Interviewer: The target is an anti-sigma-factor antagonist from Acidothermus: MTTMTADSLGSVSTTVLADGIVVRLGGSLDAASLPELRAALLTERPEGRDDVLVDASRVTEVHERALAILVAAVSWAEQTGGRLQFAAMSPALAETARYFAVHDLLPLLPGPGGRAERAALTVAGDGC

The starting binder is a nanobody: DVQLVESGGGLVQPGGSLRLSCAYSGSGVQLIIMDWYRQAPGKERELVAGIIVAPLLPADSTNYADSVKGRFTISRDSAKNTVYLQMNSLKPEDTAVYYCNALLGRGKRAYDYWGQGTQVTVSS

Predicted complex (target, then binder):
């Protein structure tokens, strides 16, 4: 048994695709996560990978500063001819983004009800 | 040829004020994030205040360490490519070397830069 998991600690990982990257976020995104978050989204993106897809389905908590970096990364991508979109948002991220009135600034890929809603419905409806 | 130049540190009595400046320069640079950190002797460097420039937001996003809220104010003057830290009601525990850290965009990339540090000493 381990004393911690990726979901309880902030995590940031990147998968490089032909035309872009997938950045996976999990756990508690707080002050300790900020260097990795800035690196993955802003400073260390591979050349020629202008499309960023963020999977934030496993984020359990997001601090205001981390949220502001997410908004800044979206803004920077738009300014530079790239694109940053969310494949999924956890309920925790979505709720925090609504609290700070920035939820509409975080582009979510289209789909039936969105992934955060589907994840929430799956948990509530499945019971197992 | 990016440059990040700090100024405004010094010696001040408790209750006094100082204004730190961090000026950035370089061809085609655009400010994304500017943070002020401080490091007191024997302590780890800590974030004091930060400003995030996000054109999608109606105003810049600012944040402060709890220990300085209400006393310190971060601001920027985009015409001068400078970020300021106004420090009021200074206390001896504010004594530290203060560093600016800038995330500057250039082309499609963004890069981190650190200033050399400026000493702030609050002593009676």
């Amino acid at each position: 048994m381990t004393t911690m998991t990726a979901d309880s600690l902030g995590s940031v990982s990147t998968t490089v695709l032909a035309d872009g990257i997938v950045v996976r976020l999990g756990g508690s995104l707080d002050a300790a996560s900020l260097p990795e978050l800035r690196a993955a989204l802003l400073t260390e993106r591979p050349e020629g990978r202008d499309d960023v897809l963020v999977d934030a389905s496993r984020v359990t908590e997001v601090h205001e500063r981390a949220l502001a970096i997410l908004v800044a990364a979206v803004s920077w991508a738009e300014q530079t001819g790239g694109r940053l979109q969310f494949a999924a948002m956890s309920p925790a991220l979505a709720e925090t983004a609504r609290y700070f009135a920035v939820h509409d600034l975080l582009p979510l890929l289209p789909g039936p009800g969105g992934r955060a809603e589907r994840a929430a419905l799956t948990v509530a409806g499945d019971g197992c | 040829d990016v440059q990040l130049v700090e100024s405004g540190g010094g010696l001040v009595q408790p209750g006094g004020s100082l204004r730190l400046s961090c000026a950035y320069s370089g061809s085609g640079v655009q400010l994304i994030i500017m943070d002020w950190y401080r490091q007191a002797p024997g302590k780890e460097r800590e974030l004091v205040a930060g400003i995030i420039v996000a054109p999608l937001l109606p105003a810049d996003s600012t944040n402060y360490a709890d220990s300085v809220k209400g006393r310190f104010t971060i601001s920027r003057d985009s015409a001068k490519n400078t970020v300021y830290l106004q420090m009021n009601s200074l206390k001896p525990e504010d004594t530290a070397v203060y560093y600016c850290n800038a995330l500057l965009g250039r082309g499609k990339r963004a890069y981190d830069y650190w200033g050399q540090g400026t000493q702030v000493t609050v002593s009676s």

Where do they meet?

Designer: On a mostly helical surface. The structures and binding changes described here are computed predictions, not observations. Numbering runs sequentially along each chain, without an antibody scheme.

The binder's CDR1 lays Ile32 against target Trp76, while its Asp35 pairs with target Arg38 and Arg65. CDR2 covers target Ala68, Val71, Ala72, Val74 and Leu105. CDR3 rests on target Leu42 and forms salt bridges with target Arg38 and Asp50.

Interviewer: What does G50S+L57H+L103R+G105A do?

Designer: Predicted binding is much weaker, and the variant has no reliable pose. Binder Leu57 ordinarily touches target Val71 and Leu105, and binder Leu103 touches target Leu42. Polar replacements may suit those hydrophobic partners poorly, but the four edits cannot be separated.

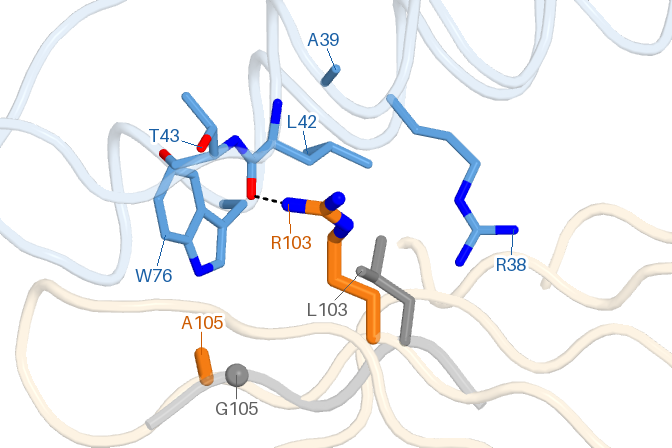
L103R and G105A near target Arg38, Leu42, Thr43 and Trp76, with old side chains gray, new ones orange and target residues blue. These views use one predicted model apiece and draw its polar contacts as dashes; the text follows the consensus of the predictions, so the two can differ.

Interviewer: And G50N alone?

Designer: It is predicted to diminish binding sharply. Binder Gly50 only grazes target Arg65, yet with asparagine no dependable placement emerges. There may be little room for a side chain, or the backbone may need glycine's flexibility.

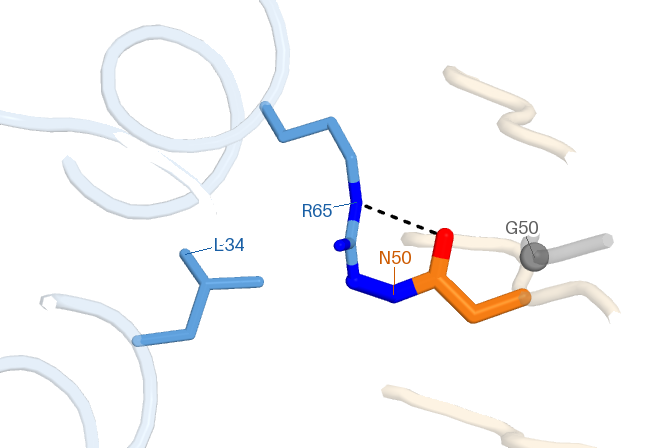
G50N beside target Leu34 and Arg65.

Interviewer: How about I32T+D35Q+L56M+G105D?

Designer: The modelled interaction gets much weaker, and the pose is uncertain. Glutamine lacks the charge that binder Asp35 offers the two target arginines, and threonine has less hydrophobic surface for target Trp76. Either could matter, as could the other edits.

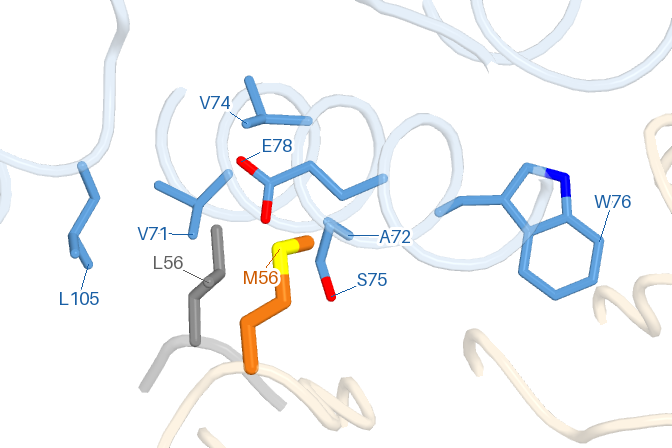
L56M, with the variant overlaid on the earlier pose, near target Val74, Ser75, Glu78 and Leu105.

Interviewer: What happens with I32L+G50P?

Designer: Predicted binding is far weaker, again without a trustworthy pose, so the start remains the current lead. Leucine reshapes the side chain facing target Trp76, and proline constrains the backbone. Given G50N, losing the glycine is a plausible cause.

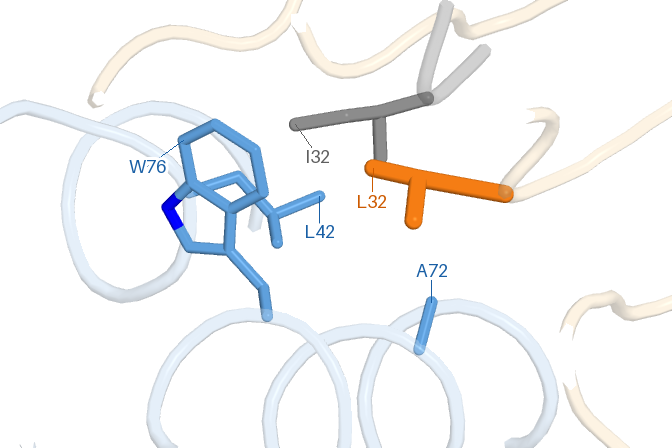
I32L near target Leu42, Ala72 and Trp76.

Interviewer: And I52V+L103I+K108R+D112E?

Designer: Predicted binding is much stronger, making this the current lead. Binder Ile103 touches target Arg38, Leu42 and Thr43, where leucine reaches only Leu42, and binder Ile32 picks up Leu42 too. Binder Arg108 and Glu112 preserve the salt bridges to target Asp50 and Arg38, respectively. Binder Val52 keeps target Ala68 but gives up Arg65. Isoleucine's branching near the backbone may fit this helix better, though no edit can be credited alone.

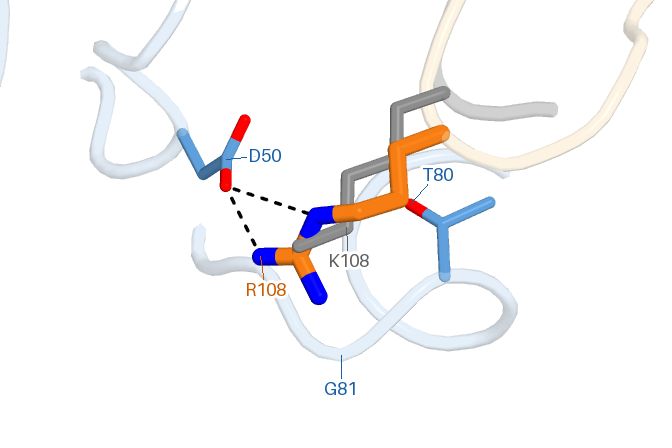
K108R beside target Asp50, Thr80 and Gly81.

Interviewer: From there, what does I51E+V52D do?

Designer: It is predicted to diminish binding greatly, leaving no clear pose. Binder Ile51 only brushes target Arg65, while binder Val52 sits against target Ala68. Acids might seem attractive near an arginine, but burying a charge against alanine probably costs more than it returns.

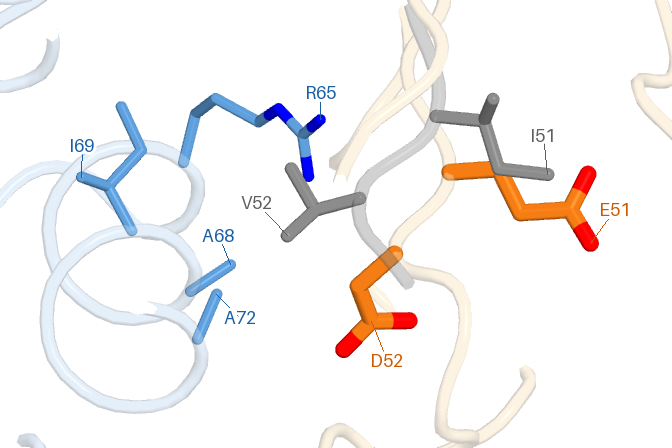
V52D and I51E near target Arg65, Ala68, Ile69 and Ala72.

Interviewer: What about N101Y?

Designer: The modelled interaction gets weaker. Tyrosine keeps asparagine's hydrogen bond to target Arg38 and adds packing against it. However, that arginine loses its contact with binder Ile33 and its salt bridge with binder Asp35. The ring seems to gain its contact at its neighbors' expense.

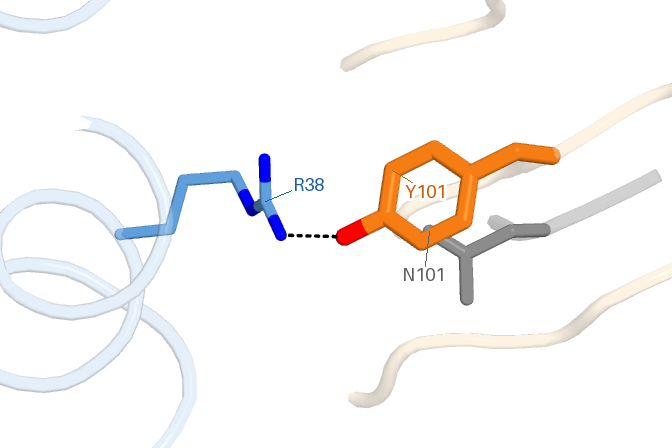
N101Y beside target Arg38.

Interviewer: And L56K?

Designer: That is predicted to boost binding, and it joins the current lead. Binder Leu56 lies against target Ser75 and Leu105. Lysine gives up the serine, keeps the leucine and adds a salt bridge to target Glu78. It likely suits this spot because its hydrocarbon stem can pack while its tip reaches the acid.

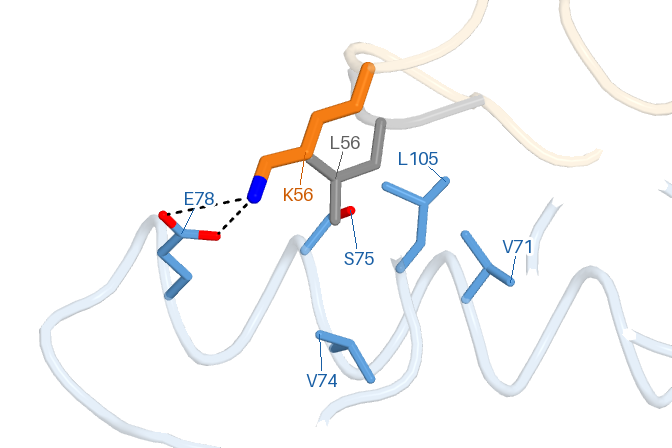
L56K among target Val74, Ser75, Glu78 and Leu105.

Interviewer: How does Q30G+D35Y+I103D+Y111K fare?

Designer: Predicted binding is much weaker, and the binder cannot be placed with confidence. Binder Gln30 and Tyr111 make only marginal contact beforehand. Likelier causes are removing the acid paired with target Arg38 and putting a charge against target Leu42, though neither is isolated.

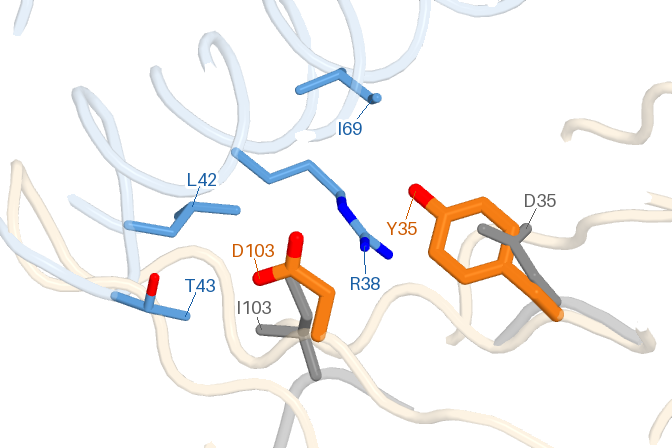
I103D and D35Y, with the variant overlaid on the earlier pose, near target Arg38, Leu42, Thr43 and Ile69.

Interviewer: What about Q30E+R109G+A110G+Y111W?

Designer: The modelled interaction gets far weaker, even though binder Glu30 hydrogen-bonds to target Gln79 and binder Leu57 gains contact with target Val71. Binder Ala110's packing against target Leu42 fades with glycine, and the new tryptophan only skims target Thr43, as tyrosine does. Two adjacent glycines may also loosen CDR3.

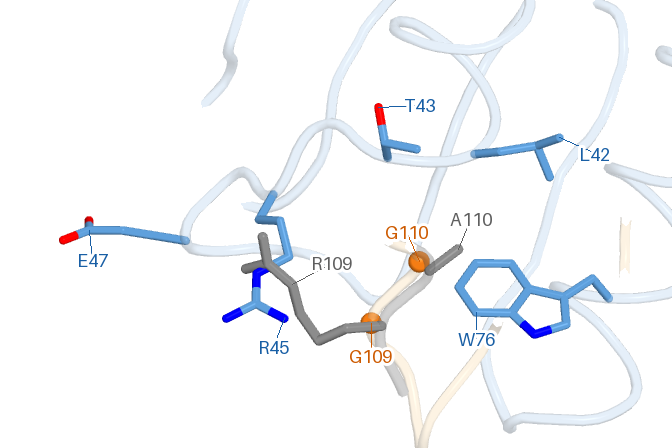
R109G and A110G near target Leu42, Thr43, Arg45 and Trp76.

Interviewer: And V53T+Y111S?

Designer: Predicted binding is stronger, and both edits enter the current lead. Their own contacts do not explain it: before and after, binder positions 53 and 111 hardly reach target Ala72 and Thr43, respectively. Nearby, binder Ala54 gains target Ala72, binder Lys56 gains target Val74, and binder Leu57 trades target Leu105 for Val71. CDR2 may be settling better onto the helix.

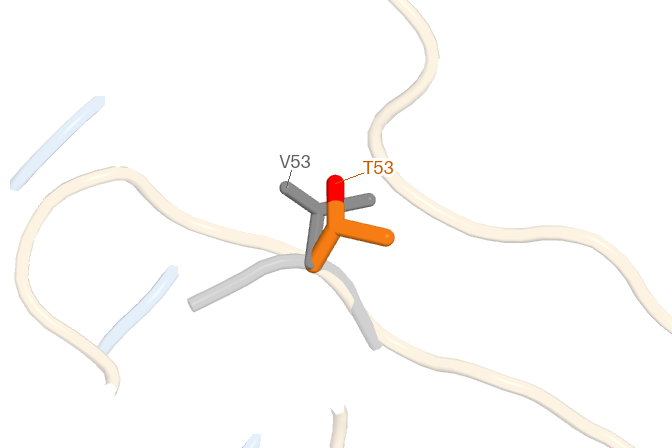
V53T, with no target residue close enough to be drawn.

Interviewer: What does I33L+R109E do?

Designer: It is predicted to diminish binding. Leucine retains isoleucine's contacts with target Arg38 and Ile69. Binder Arg109 makes only glancing contact with target Glu47, but glutamate puts a like charge close to it. Repulsion is a reasonable inference, though the leucine may contribute.

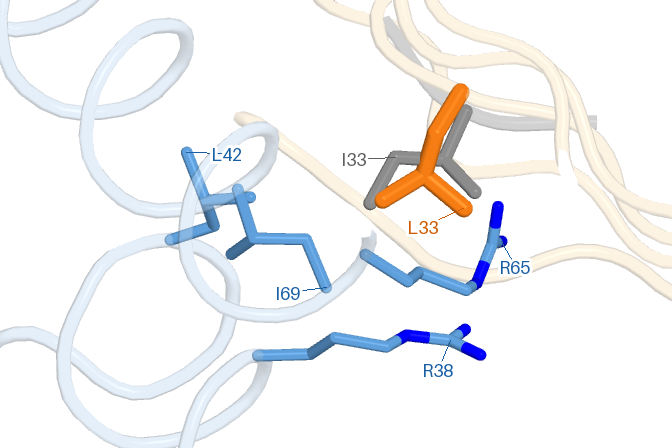
I33L among target Arg38, Leu42, Arg65 and Ile69.

Interviewer: How about I32W?

Designer: Predicted binding is much weaker. Tryptophan keeps target Trp76 and adds Leu42, and binder Thr53 and Pro55 gain contacts with that same Trp76. But binder Gln30 loses its hydrogen bond to target Gln79, and binder Ile33 and Val52 both come away from target Ile69. The bulky ring apparently shifts the interface into a poorer fit.

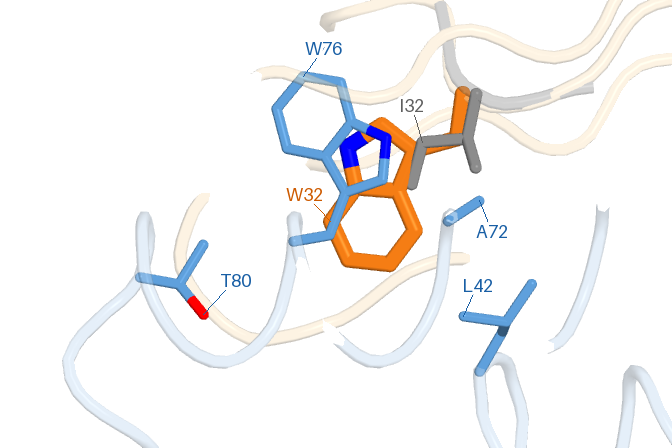
I32W near target Leu42, Ala72, Trp76 and Thr80.

Interviewer: And I51H+L57F+N101S+I103K?

Designer: The modelled interaction gets much weaker. Binder Phe57 reaches beyond target Val71 to Glu64, Leu67, Ala68, Phe100 and Val102. Meanwhile, binder Ser101 loses the hydrogen bond to target Arg38, and binder Lys103 holds target Leu42 but drops Arg38 and Thr43. Binder Lys56 also loses target Val74 and Glu78. Those losses seem to outweigh the broader aromatic contact.

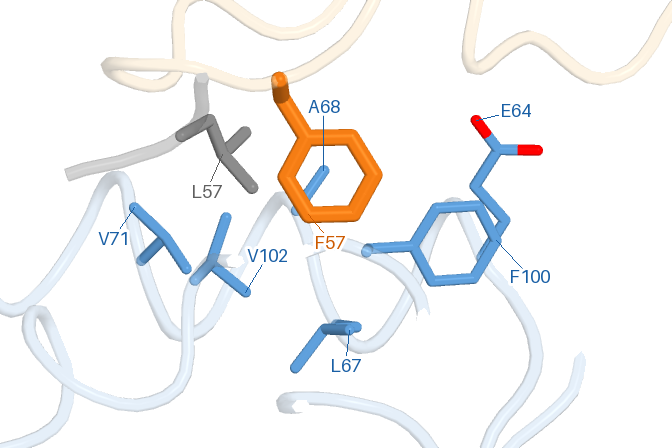
L57F, with the old binder overlaid on the new pose, near target Leu67, Val71, Phe100 and Val102.

Interviewer: What happens with G50I+R108I?

Designer: The pair is predicted to diminish binding greatly. Binder Ile50 leans on target Arg65, which loses its salt bridge to binder Asp35, consistent with crowding. Replacing binder Arg108 also removes a salt bridge to target Asp50 and a hydrogen bond to the backbone of target Thr80. Both edits probably cost something.

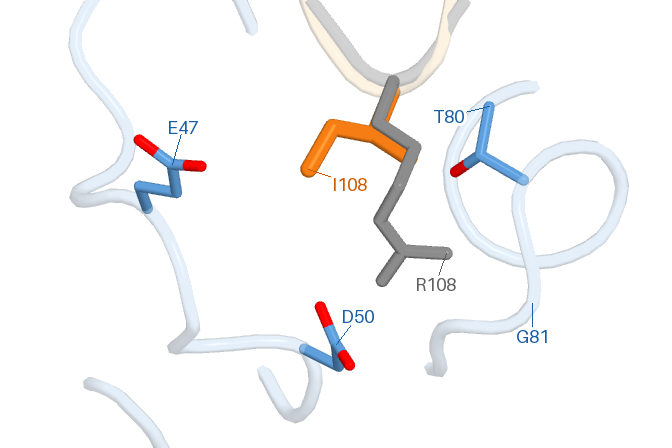
R108I near target Glu47, Asp50, Thr80 and Gly81.

Interviewer: And I103V+G105S+R108M+R109F?

Designer: Predicted binding is far weaker. Binder Val103 keeps isoleucine's partners, while binder Ser105 and Phe109 add packing against target Trp76 and Glu47, respectively. Methionine, though, cannot reproduce arginine's polar bonds to target Asp50 and Thr80, and binder Lys56 slips off target Val74. The previous variant shares these losses, which suggests they matter without proving it.

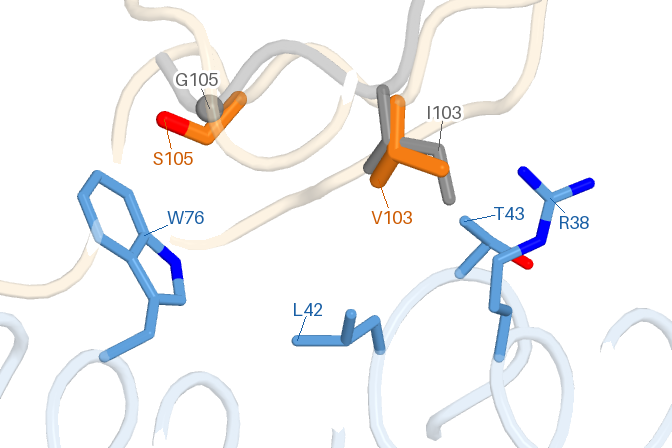
I103V and G105S near target Arg38, Leu42, Thr43 and Trp76.

Interviewer: Which design comes out best overall?

Designer: The one carrying I52V+V53T+L56K+L103I+K108R+Y111S+D112E. Its predicted binding is much stronger than the start's, and its interface is confidently modelled.

Its sequence is: DVQLVESGGGLVQPGGSLRLSCAYSGSGVQLIIMDWYRQAPGKERELVAGIVTAPKLPADSTNYADSVKGRFTISRDSAKNTVYLQMNSLKPEDTAVYYCNAILGRGRRASEYWGQGTQVTVSS

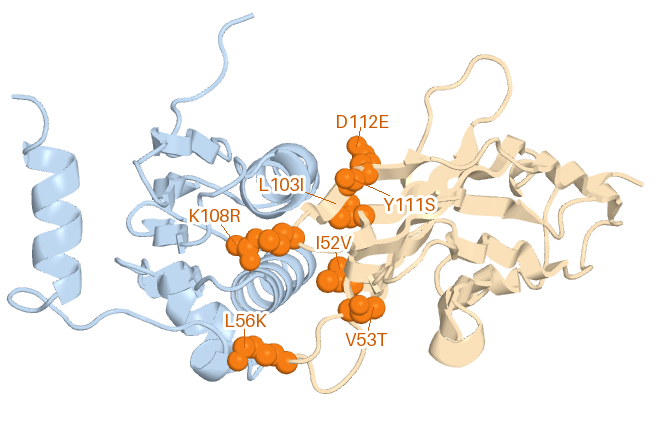
The whole final complex, with the target pale blue, the binder pale orange and side chains that differ from the start as orange spheres.

Interviewer: So what does this target want from a binder?

Designer: The predictions favor modest hydrophobic side chains alongside matched charges. For packing, they favor binder Ile32 on target Trp76, binder Ile33 and Val52 around target Ile69, binder Ala54 and Leu57 on target Ala72 and Val71, and binder Ile103 and Ala110 over target Leu42.

For polar contacts, they favor acids at binder positions 35 and 112 facing target Arg38, with the former also reaching Arg65, and amides at binder positions 30 and 101 for target Gln79 and Arg38. Long basic side chains, binder Lys56 and Arg108, suit target Glu78 and Asp50.

Single edits argue for keeping binder Gly50 and avoiding large rings at binder positions 32 and 101. Combined edits suggest, less firmly, avoiding charges at binder positions 52 and 103, an acid at 109, paired glycines at 109 and 110, and neutral residues at 35 or 108. Above all, the predictions favor new contacts that leave the existing salt bridges and helix packing largely in place.